Side-chain recognition between a nanobody and a crAss001_48 related protein from Pseudomonas

The target, a crAss001_48 related protein from Pseudomonas, or possibly one domain of it: MRSKLADAAAPHPIAGDISHYPPHQQRVLIEYVELGDKLNKLNGFLETDLFKSLSAAEQERMTVQRGAMGDYHGVLADRIAAFGGEA

The starting nanobody, numbered sequentially along the chain: QVQLVESGGGLVQAGGSLRLSCAASGIISDLATVGWYRQAPGKERELVAGIIIIVGITYYADSVKGRFTISRDNAKNTVYLQMNSLKPEDTAVYYCAAKEYRDYGLAYWGQGTQVTVSS

In silico complex, binder last:
Amino acid sequence: MRSKLADAAAPHPIAGDISHYPPHQQRVLIEYVELGDKLNKLNGFLETDLFKSLSAAEQERMTVQRGAMGDYHGVLADRIAAFGGEA
Amino acid sequence: QVQLVESGGGLVQAGGSLRLSCAASGIISDLATVGWYRQAPGKERELVAGIIIIVGITYYADSVKGRFTISRDNAKNTVYLQMNSLKPEDTAVYYCAAKEYRDYGLAYWGQGTQVTVSS
Repeated sequence: MRSKLADAAAPHPIAGDISHYPPHQQRVLIEYVELGDKLNKLNGFLETDLFKSLSAAEQERMTVQRGAMGDYHGVLADRIAAFGGEA
Repeated sequence: QVQLVESGGGLVQAGGSLRLSCAASGIISDLATVGWYRQAPGKERELVAGIIIIVGITYYADSVKGRFTISRDNAKNTVYLQMNSLKPEDTAVYYCAAKEYRDYGLAYWGQGTQVTVSS
């Protein structure tokens, strides 16, 4: 199931049994955790001197990327919150 | 604003245990995630463990699975990291981190607590 791109990513980190969620919800949970970690790493990189040494255009693109990842992460959180039904 | 304060770090022999605490000024149940990261000298900060708050699901880095347990006490507004079978490789500054919903990936961070594991 792994690809060369997947070999660079951390394994599925969830420790508990999530098999009682339907498969699509399991994928949402896993993606949420993985995206959160990537976003934290990107936020850390944006604070480095190396980032600040990049071209203005690349800095802009990476800042836009952070925004998109943050919005997506938030949507995944909303979907997770709805797993038990609308309260 | 959420403020986070870590405690419980210290010096311990390999094979020993420590319990870290993260006390929050805001209500933990209103957060999307709360978790622990660590940073050893000369290394990048890395995920240790976390909780997806609304569903109570915990997650861990592979290097700590089976040895560390994250938990929370909503009444005390506190998240814990129980660290067992400690190894010298676990030596780092441990940070508590929390995220609110729809917060462009920005996290609130504590000031960190030092954990040193001697062989």

All structures and effects on binding described here were inferred by computation, and none was observed in an experiment.

The first variant carried I54L, in the binder's CDR2, and its predicted affinity decreased. In the starting design, which remained the incumbent, Ile54 lay against the target's helical Ile80 and Ala81. With leucine, the complex could not be modelled reliably. The two side chains are equally large and nonpolar, which suggested that the position of the branch mattered.

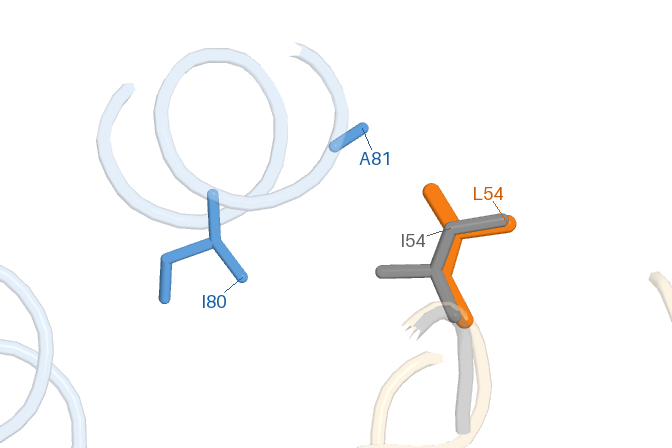
I54L beside target Ile80 and Ala81, with the old side chain gray, the new one orange and the target's residues blue. Each close-up shows one of several predicted models, with close polar atoms joined by dashes; some don't hold up in repeat predictions, and the text doesn't count them.

A32V+K99R+Y101A left predicted affinity essentially unchanged. In CDR3, Arg99 traded lysine's packing on target His73 for a hydrogen bond to target Asn40, while Ala101 only brushed target Ala77, where tyrosine had rested. Binder position 32, in CDR1, stayed at the fringe of the interface. Gains and losses may have cancelled, and the edits were dropped.

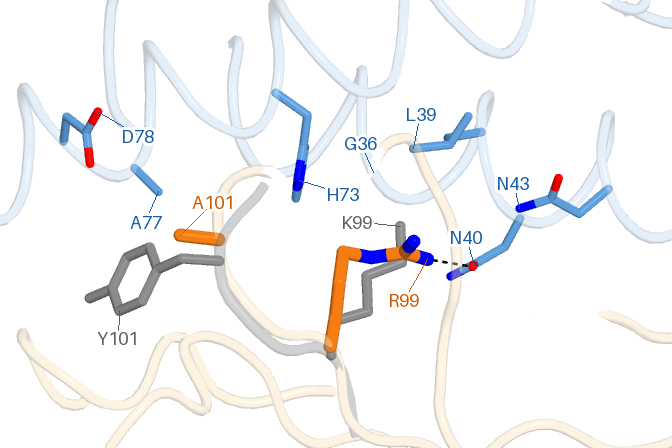
K99R and Y101A near target Asn40, His73 and Ala77.

Y104R, also in CDR3, made no appreciable difference to predicted affinity. Tyrosine had packed against target Asp71, and arginine formed a salt bridge with it. Pairing charges means stripping water from both, so the bridge may have been worth no more than the contact it replaced. The starting design stayed.

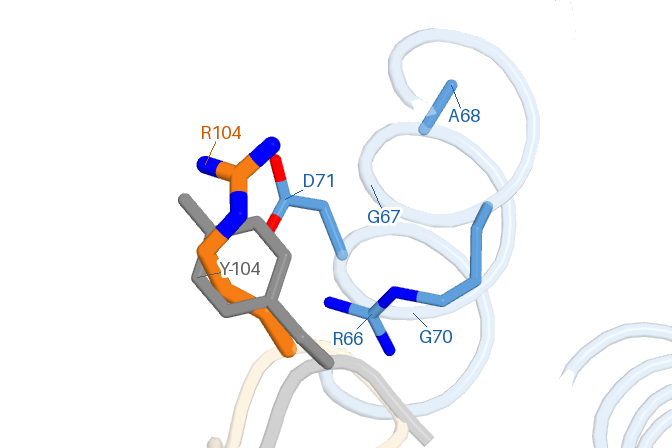
Y104R with target Gly67, Gly70 and Asp71.

With Y101I+Y104I+G105P, predicted affinity again held level. The binder's Ile101 grazed target Ala77 and Asp78, Ile104 rested on target Gly70 instead of Asp71, and Pro105 made only slight contact with target Asn43. Framework Trp109 came away from target Asn40. This more aliphatic CDR3 was tolerated but was not adopted.

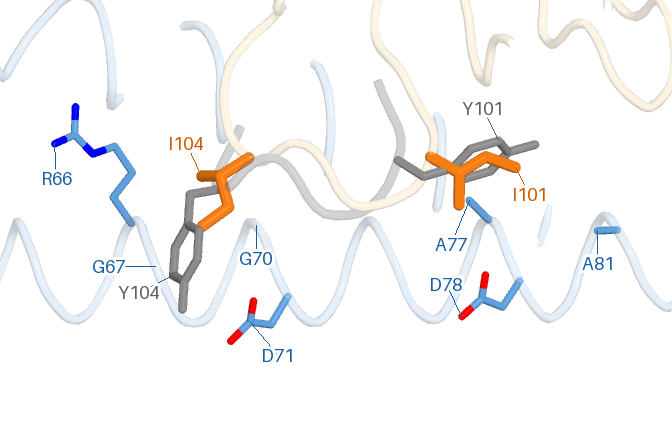
Y104I and Y101I near target Gly70, Asp71, Ala77 and Asp78.

T33R+Y59I+Y104D lowered predicted affinity. The binder's Thr33 had packed on target Tyr32, Tyr59 on target Ile14 and Val33, and Tyr104 on target Asp71. No dependable binding mode emerged for the variant. Crowding by arginine, loss of an aromatic ring and repulsion between aspartates were all plausible causes, but they could not be separated.

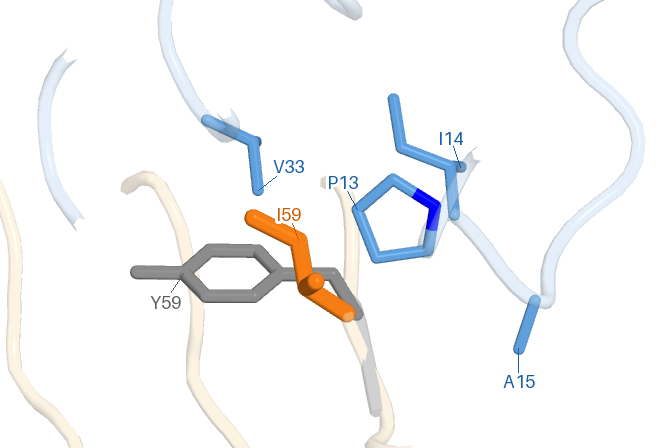
Y59I near target Ile14 and Val33, with the variant superimposed on the earlier design's pose.

Y59D+R102Y+Y104H also brought a decrease in predicted affinity. The binder's Arg102 had held no lasting contact, whereas both replaced tyrosines had, and the new complex was too uncertain to interpret. A carboxylate at binder position 59 would be a poor partner for target Ile14 and Val33, though it could not be blamed alone. The starting design was still the incumbent.

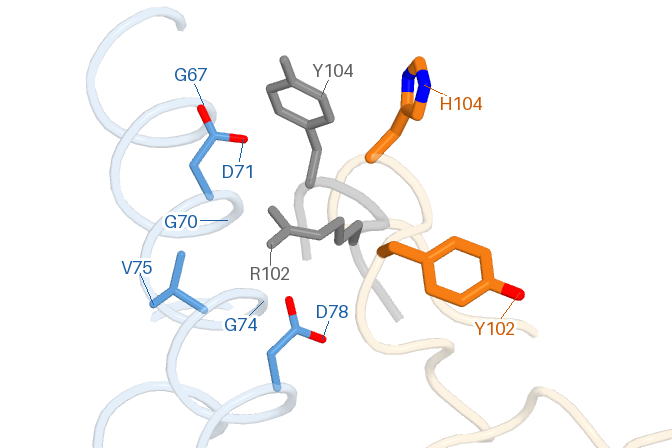
Y104H and R102Y near target Asp71, Val75 and Asp78, with the variant superimposed on the earlier design's pose.

E100S+Y101R+Y104R produced a large increase in predicted affinity and became the incumbent. The binder's Arg101 formed a salt bridge with target Asp78, where tyrosine had packed on Ala77. Arg104 bridged to target Asp71, lay over Gly70 and hydrogen bonded to the backbone of Gly67. Position 100 had no stable contact before or after, but shed a negative charge. Elsewhere, framework Tyr37 gained a hydrogen bond to target Asp37, and binder Lys99 packed on target Gly36.

Together the edits made CDR3 more positive opposite two aspartates on the same face of a target helix, a likely source of the gain. Y104R alone had been neutral, so at least one of its companions was needed.

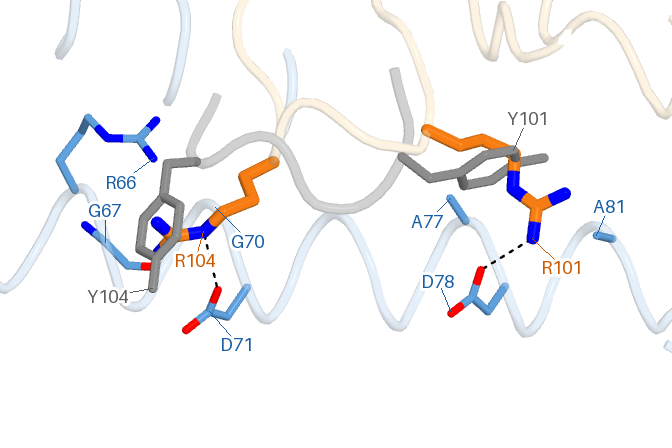
Y104R and Y101R with target Gly67, Gly70, Asp71 and Asp78.

G105D decreased predicted affinity relative to this new incumbent. The binder's glycine had lightly touched target Leu39, Asn40, Asn43, Gly70 and His73. Aspartate brought a negative charge close to target Asp71, and repulsion probably contributed to the shift in pose that followed. Binder Tyr37 lost its hydrogen bonds to target Asp37 and Asn40, and binder Ile52 left target Val33.

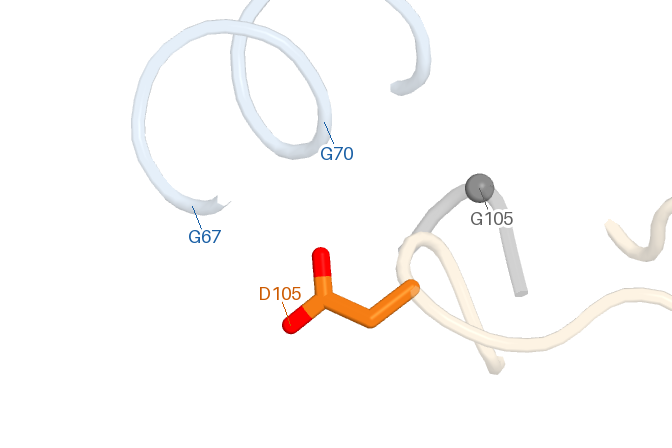
G105D near target Gly67 and Gly70, with the old binder superimposed on the new pose.

After R104K, predicted affinity was about the same. Lysine preserved the salt bridge with target Asp71 and the packing on Gly70, giving up only the hydrogen bond to the Gly67 backbone. That bond thus appeared dispensable as long as a long, positive side chain remained. Arginine was retained.

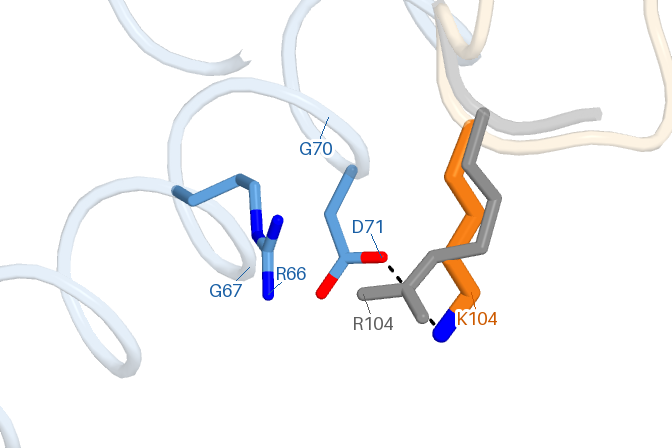
R104K with target Gly67, Gly70 and Asp71.

R104W caused a steep decrease in predicted affinity. Tryptophan covered target Gly70 and Gly74 but supplied neither the salt bridge to Asp71 nor the bond to Gly67. The binder's Tyr37, Lys99 and Trp109 also lost contacts with target Asp37, Gly36 and Asn40, respectively. Uncharged residues had been acceptable here in the starting background, so the preference for a positive charge seemed to depend on the remodelled CDR3.

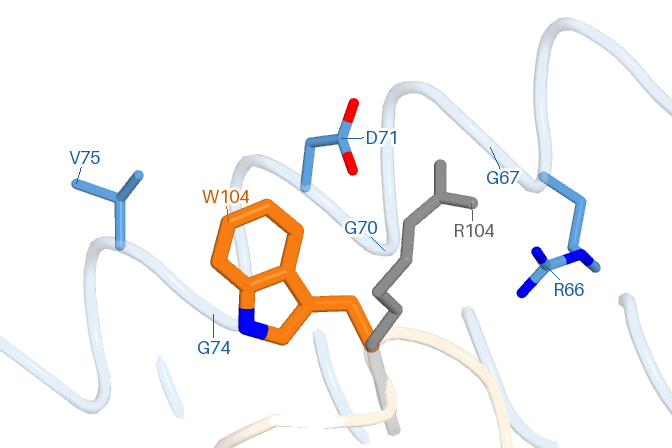
R104W with target Gly70, Asp71 and Gly74.

R101G likewise decreased predicted affinity by a wide margin. The salt bridge to target Asp78 vanished, glycine made no persistent contact, and the pose moved. Binder residues 104 to 106 found new contacts with target Gly67, Asn43 and Arg66, while Lys99 left target Gly36 and Arg104 left target Gly70. This single edit showed that Arg101 mattered in the incumbent, probably through its charge, although glycine may also have loosened the loop.

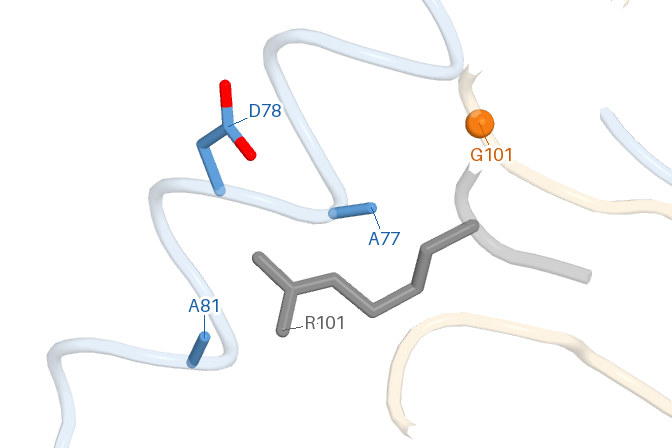
R101G near target Ala77, Asp78 and Ala81.

With I57D, in CDR2, predicted affinity fell sharply. Isoleucine had nestled against Ile18 and Tyr21 in a target loop, and the variant yielded no trustworthy pose. Burying a carboxylate against these largely nonpolar side chains would be costly, which offered a reasonable explanation. The incumbent stood.

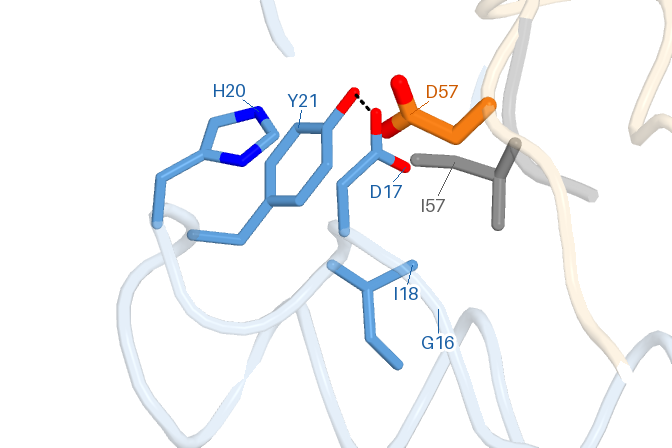
I57D near target Asp17, Ile18 and Tyr21.

T33S, in CDR1, increased predicted affinity and was carried forward. Threonine had simply packed on target Tyr32, and serine kept that packing while adding a hydrogen bond to the same residue. Binder Ile54 gained contact with target Ile80 and binder Tyr59 with target Pro13, although binder Tyr37 no longer packed on target Asn40. Removing a methyl group may have let the hydroxyl and its neighbours settle more comfortably.

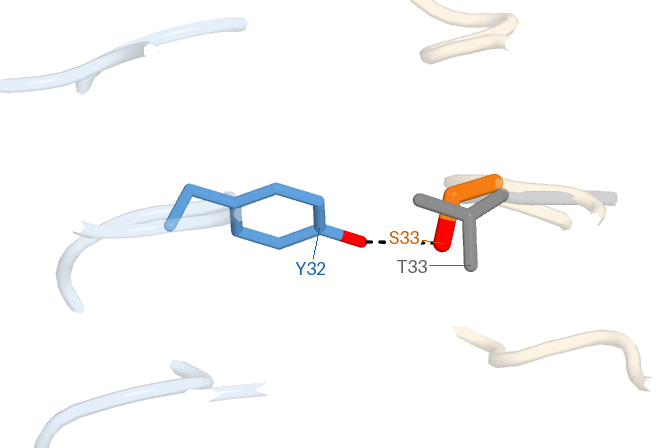
T33S beside target Tyr32.

A107P, in CDR3, gave a further increase in predicted affinity and became the incumbent. Alanine had only skimmed target Asn40, whereas the proline ring packed on target Leu39. Framework Arg45 gained hydrogen bonds to target Asn40, including one involving backbone. Binder Tyr37 now packed on that asparagine, giving up its hydrogen bonds to it and to target Asp37, and binder Ile52 left target Val33. Proline probably helped by adding nonpolar contact and perhaps by stiffening the loop.

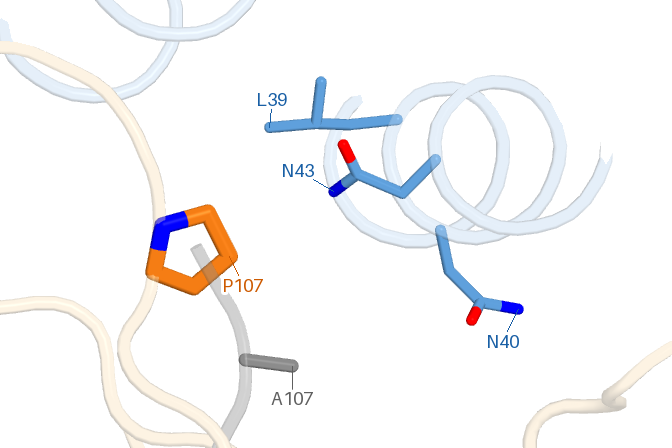
A107P with target Leu39, Asn40 and Asn43.

R104G markedly decreased predicted affinity. By this stage the binder's Arg104 made only glancing contact with target Asp71 and Val75, and glycine made none that lasted. Binder Arg45 lost its bonds to target Asn40, while binder Thr58 and Tyr60 engaged target Ala15 and Arg101 met target Ala77. The arginine's slight contacts did not explain so large an effect, and longer-range attraction or loop shape may have been involved.

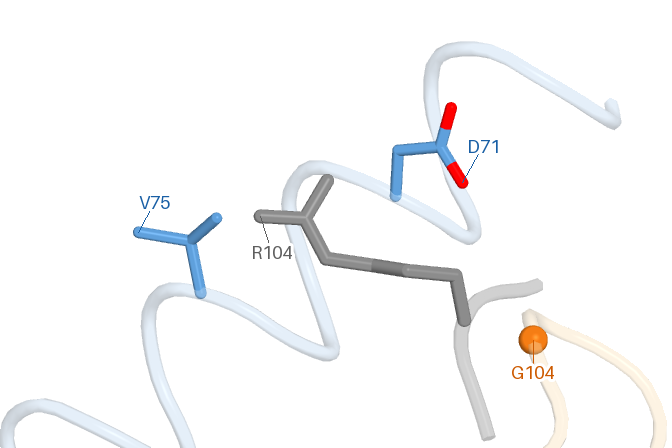
R104G near target Asp71 and Val75.

For I52V+I54F+R104S, the decrease in predicted affinity was also large. The binder's Val52 kept contact with target Tyr32 and added Ile80, but Phe54 reached only Ala81, where isoleucine had spanned target Ala77, Ile80 and Ala81. Ser104 hydrogen bonded to target Asp71, though without a positive charge. Binder Tyr37 and Lys99 gained hydrogen bonds as Arg45 lost its own. Poorer fit at 54 and lost charge at 104 were both candidate causes.

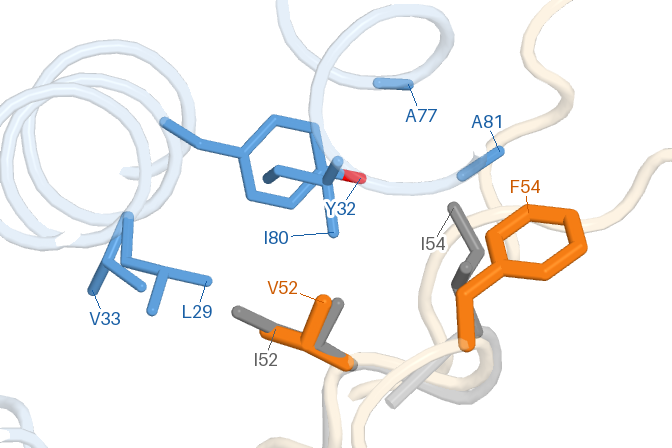
I52V and I54F near target Tyr32, Ala77, Ile80 and Ala81.

The reversion S33T decreased predicted affinity, so serine stayed. Threonine now made the hydrogen bond to target Tyr32 but no longer packed on it. Binder Ile54 lost target Ala77 and binder Arg45 lost target Asn40, despite new contacts from Arg101 and Arg104 to target Ala77 and Arg66. Serine's advantage therefore seemed to lie in its smaller size, since either residue could form the bond.

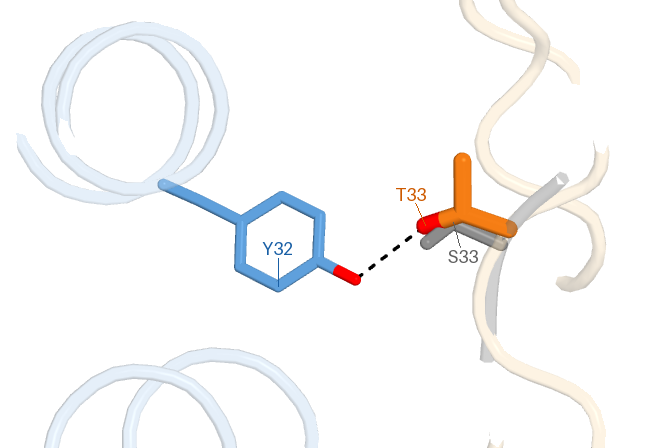
S33T beside target Tyr32.

I54W led to a pronounced decrease in predicted affinity. Tryptophan packed on target Ala81 and hydrogen bonded to its backbone, but abandoned Ala77 and Ile80, and the pose shifted. Binder Tyr37 and Lys99 gained hydrogen bonds around target Gly36 and Asn40, while Arg45 lost Asn40 and Leu106 lost target Arg66. As with leucine and phenylalanine, hydrophobicity without isoleucine's shape appeared insufficient.

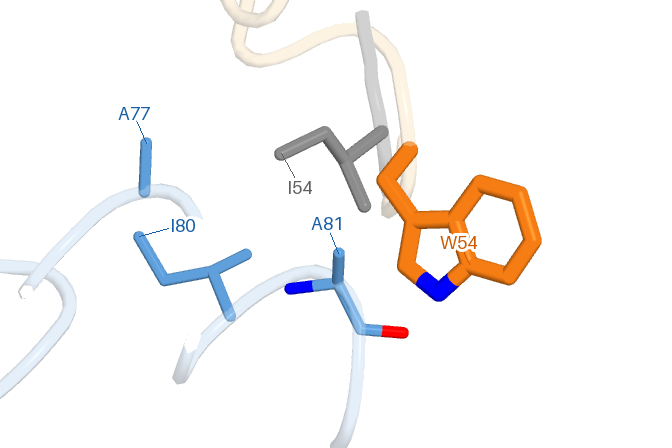
I54W with target Ala77, Ile80 and Ala81.

The best design overall combined T33S+E100S+Y101R+Y104R+A107P. Its interface was modelled with confidence, and its predicted affinity was far above that of the starting nanobody.

The final sequence: QVQLVESGGGLVQAGGSLRLSCAASGIISDLASVGWYRQAPGKERELVAGIIIIVGITYYADSVKGRFTISRDNAKNTVYLQMNSLKPEDTAVYYCAAKSRRDRGLPYWGQGTQVTVSS

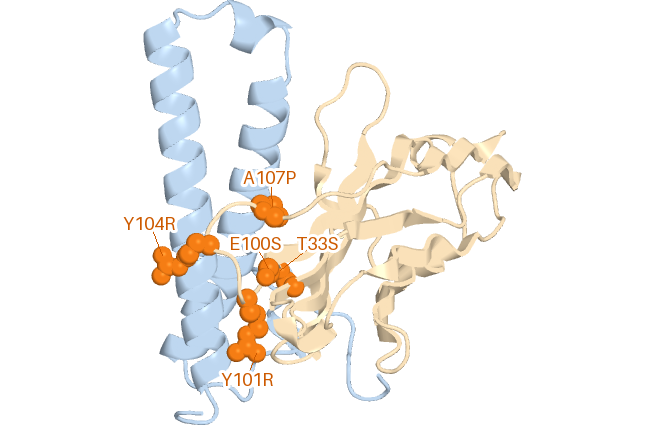
The whole final complex, with the target pale blue, the binder pale orange and the side chains that differ from the start as orange spheres.

Against this target, the predictions favored a closely fitted nonpolar CDR2. The binder's Ile54 spanned target Ala77, Ile80 and Ala81, with Val55 also on Ile80. Binder Ile57 met target Ile18, Tyr21 and Leu29, and binder Tyr59 covered target Ile14 and Val33. Target Tyr32 was best served by a small hydroxyl side chain at binder position 33, alongside Ile52. The binder's Leu106 and Pro107 covered target Leu39, Lys99 engaged target Gly70 and His73, and framework Tyr37, Arg45 and Trp109 surrounded target Asn40.

The predictions also favored a positive CDR3 opposite target Asp71 and Asp78, with arginine at 101 and arginine or lysine at 104, even though neither salt bridge persisted in the final model. They disfavored aspartate at binder positions 57 and 105, glycine at 101 or 104, tryptophan at 104, and leucine or an aromatic ring at 54, where an added hydrogen bond did not make up for lost packing.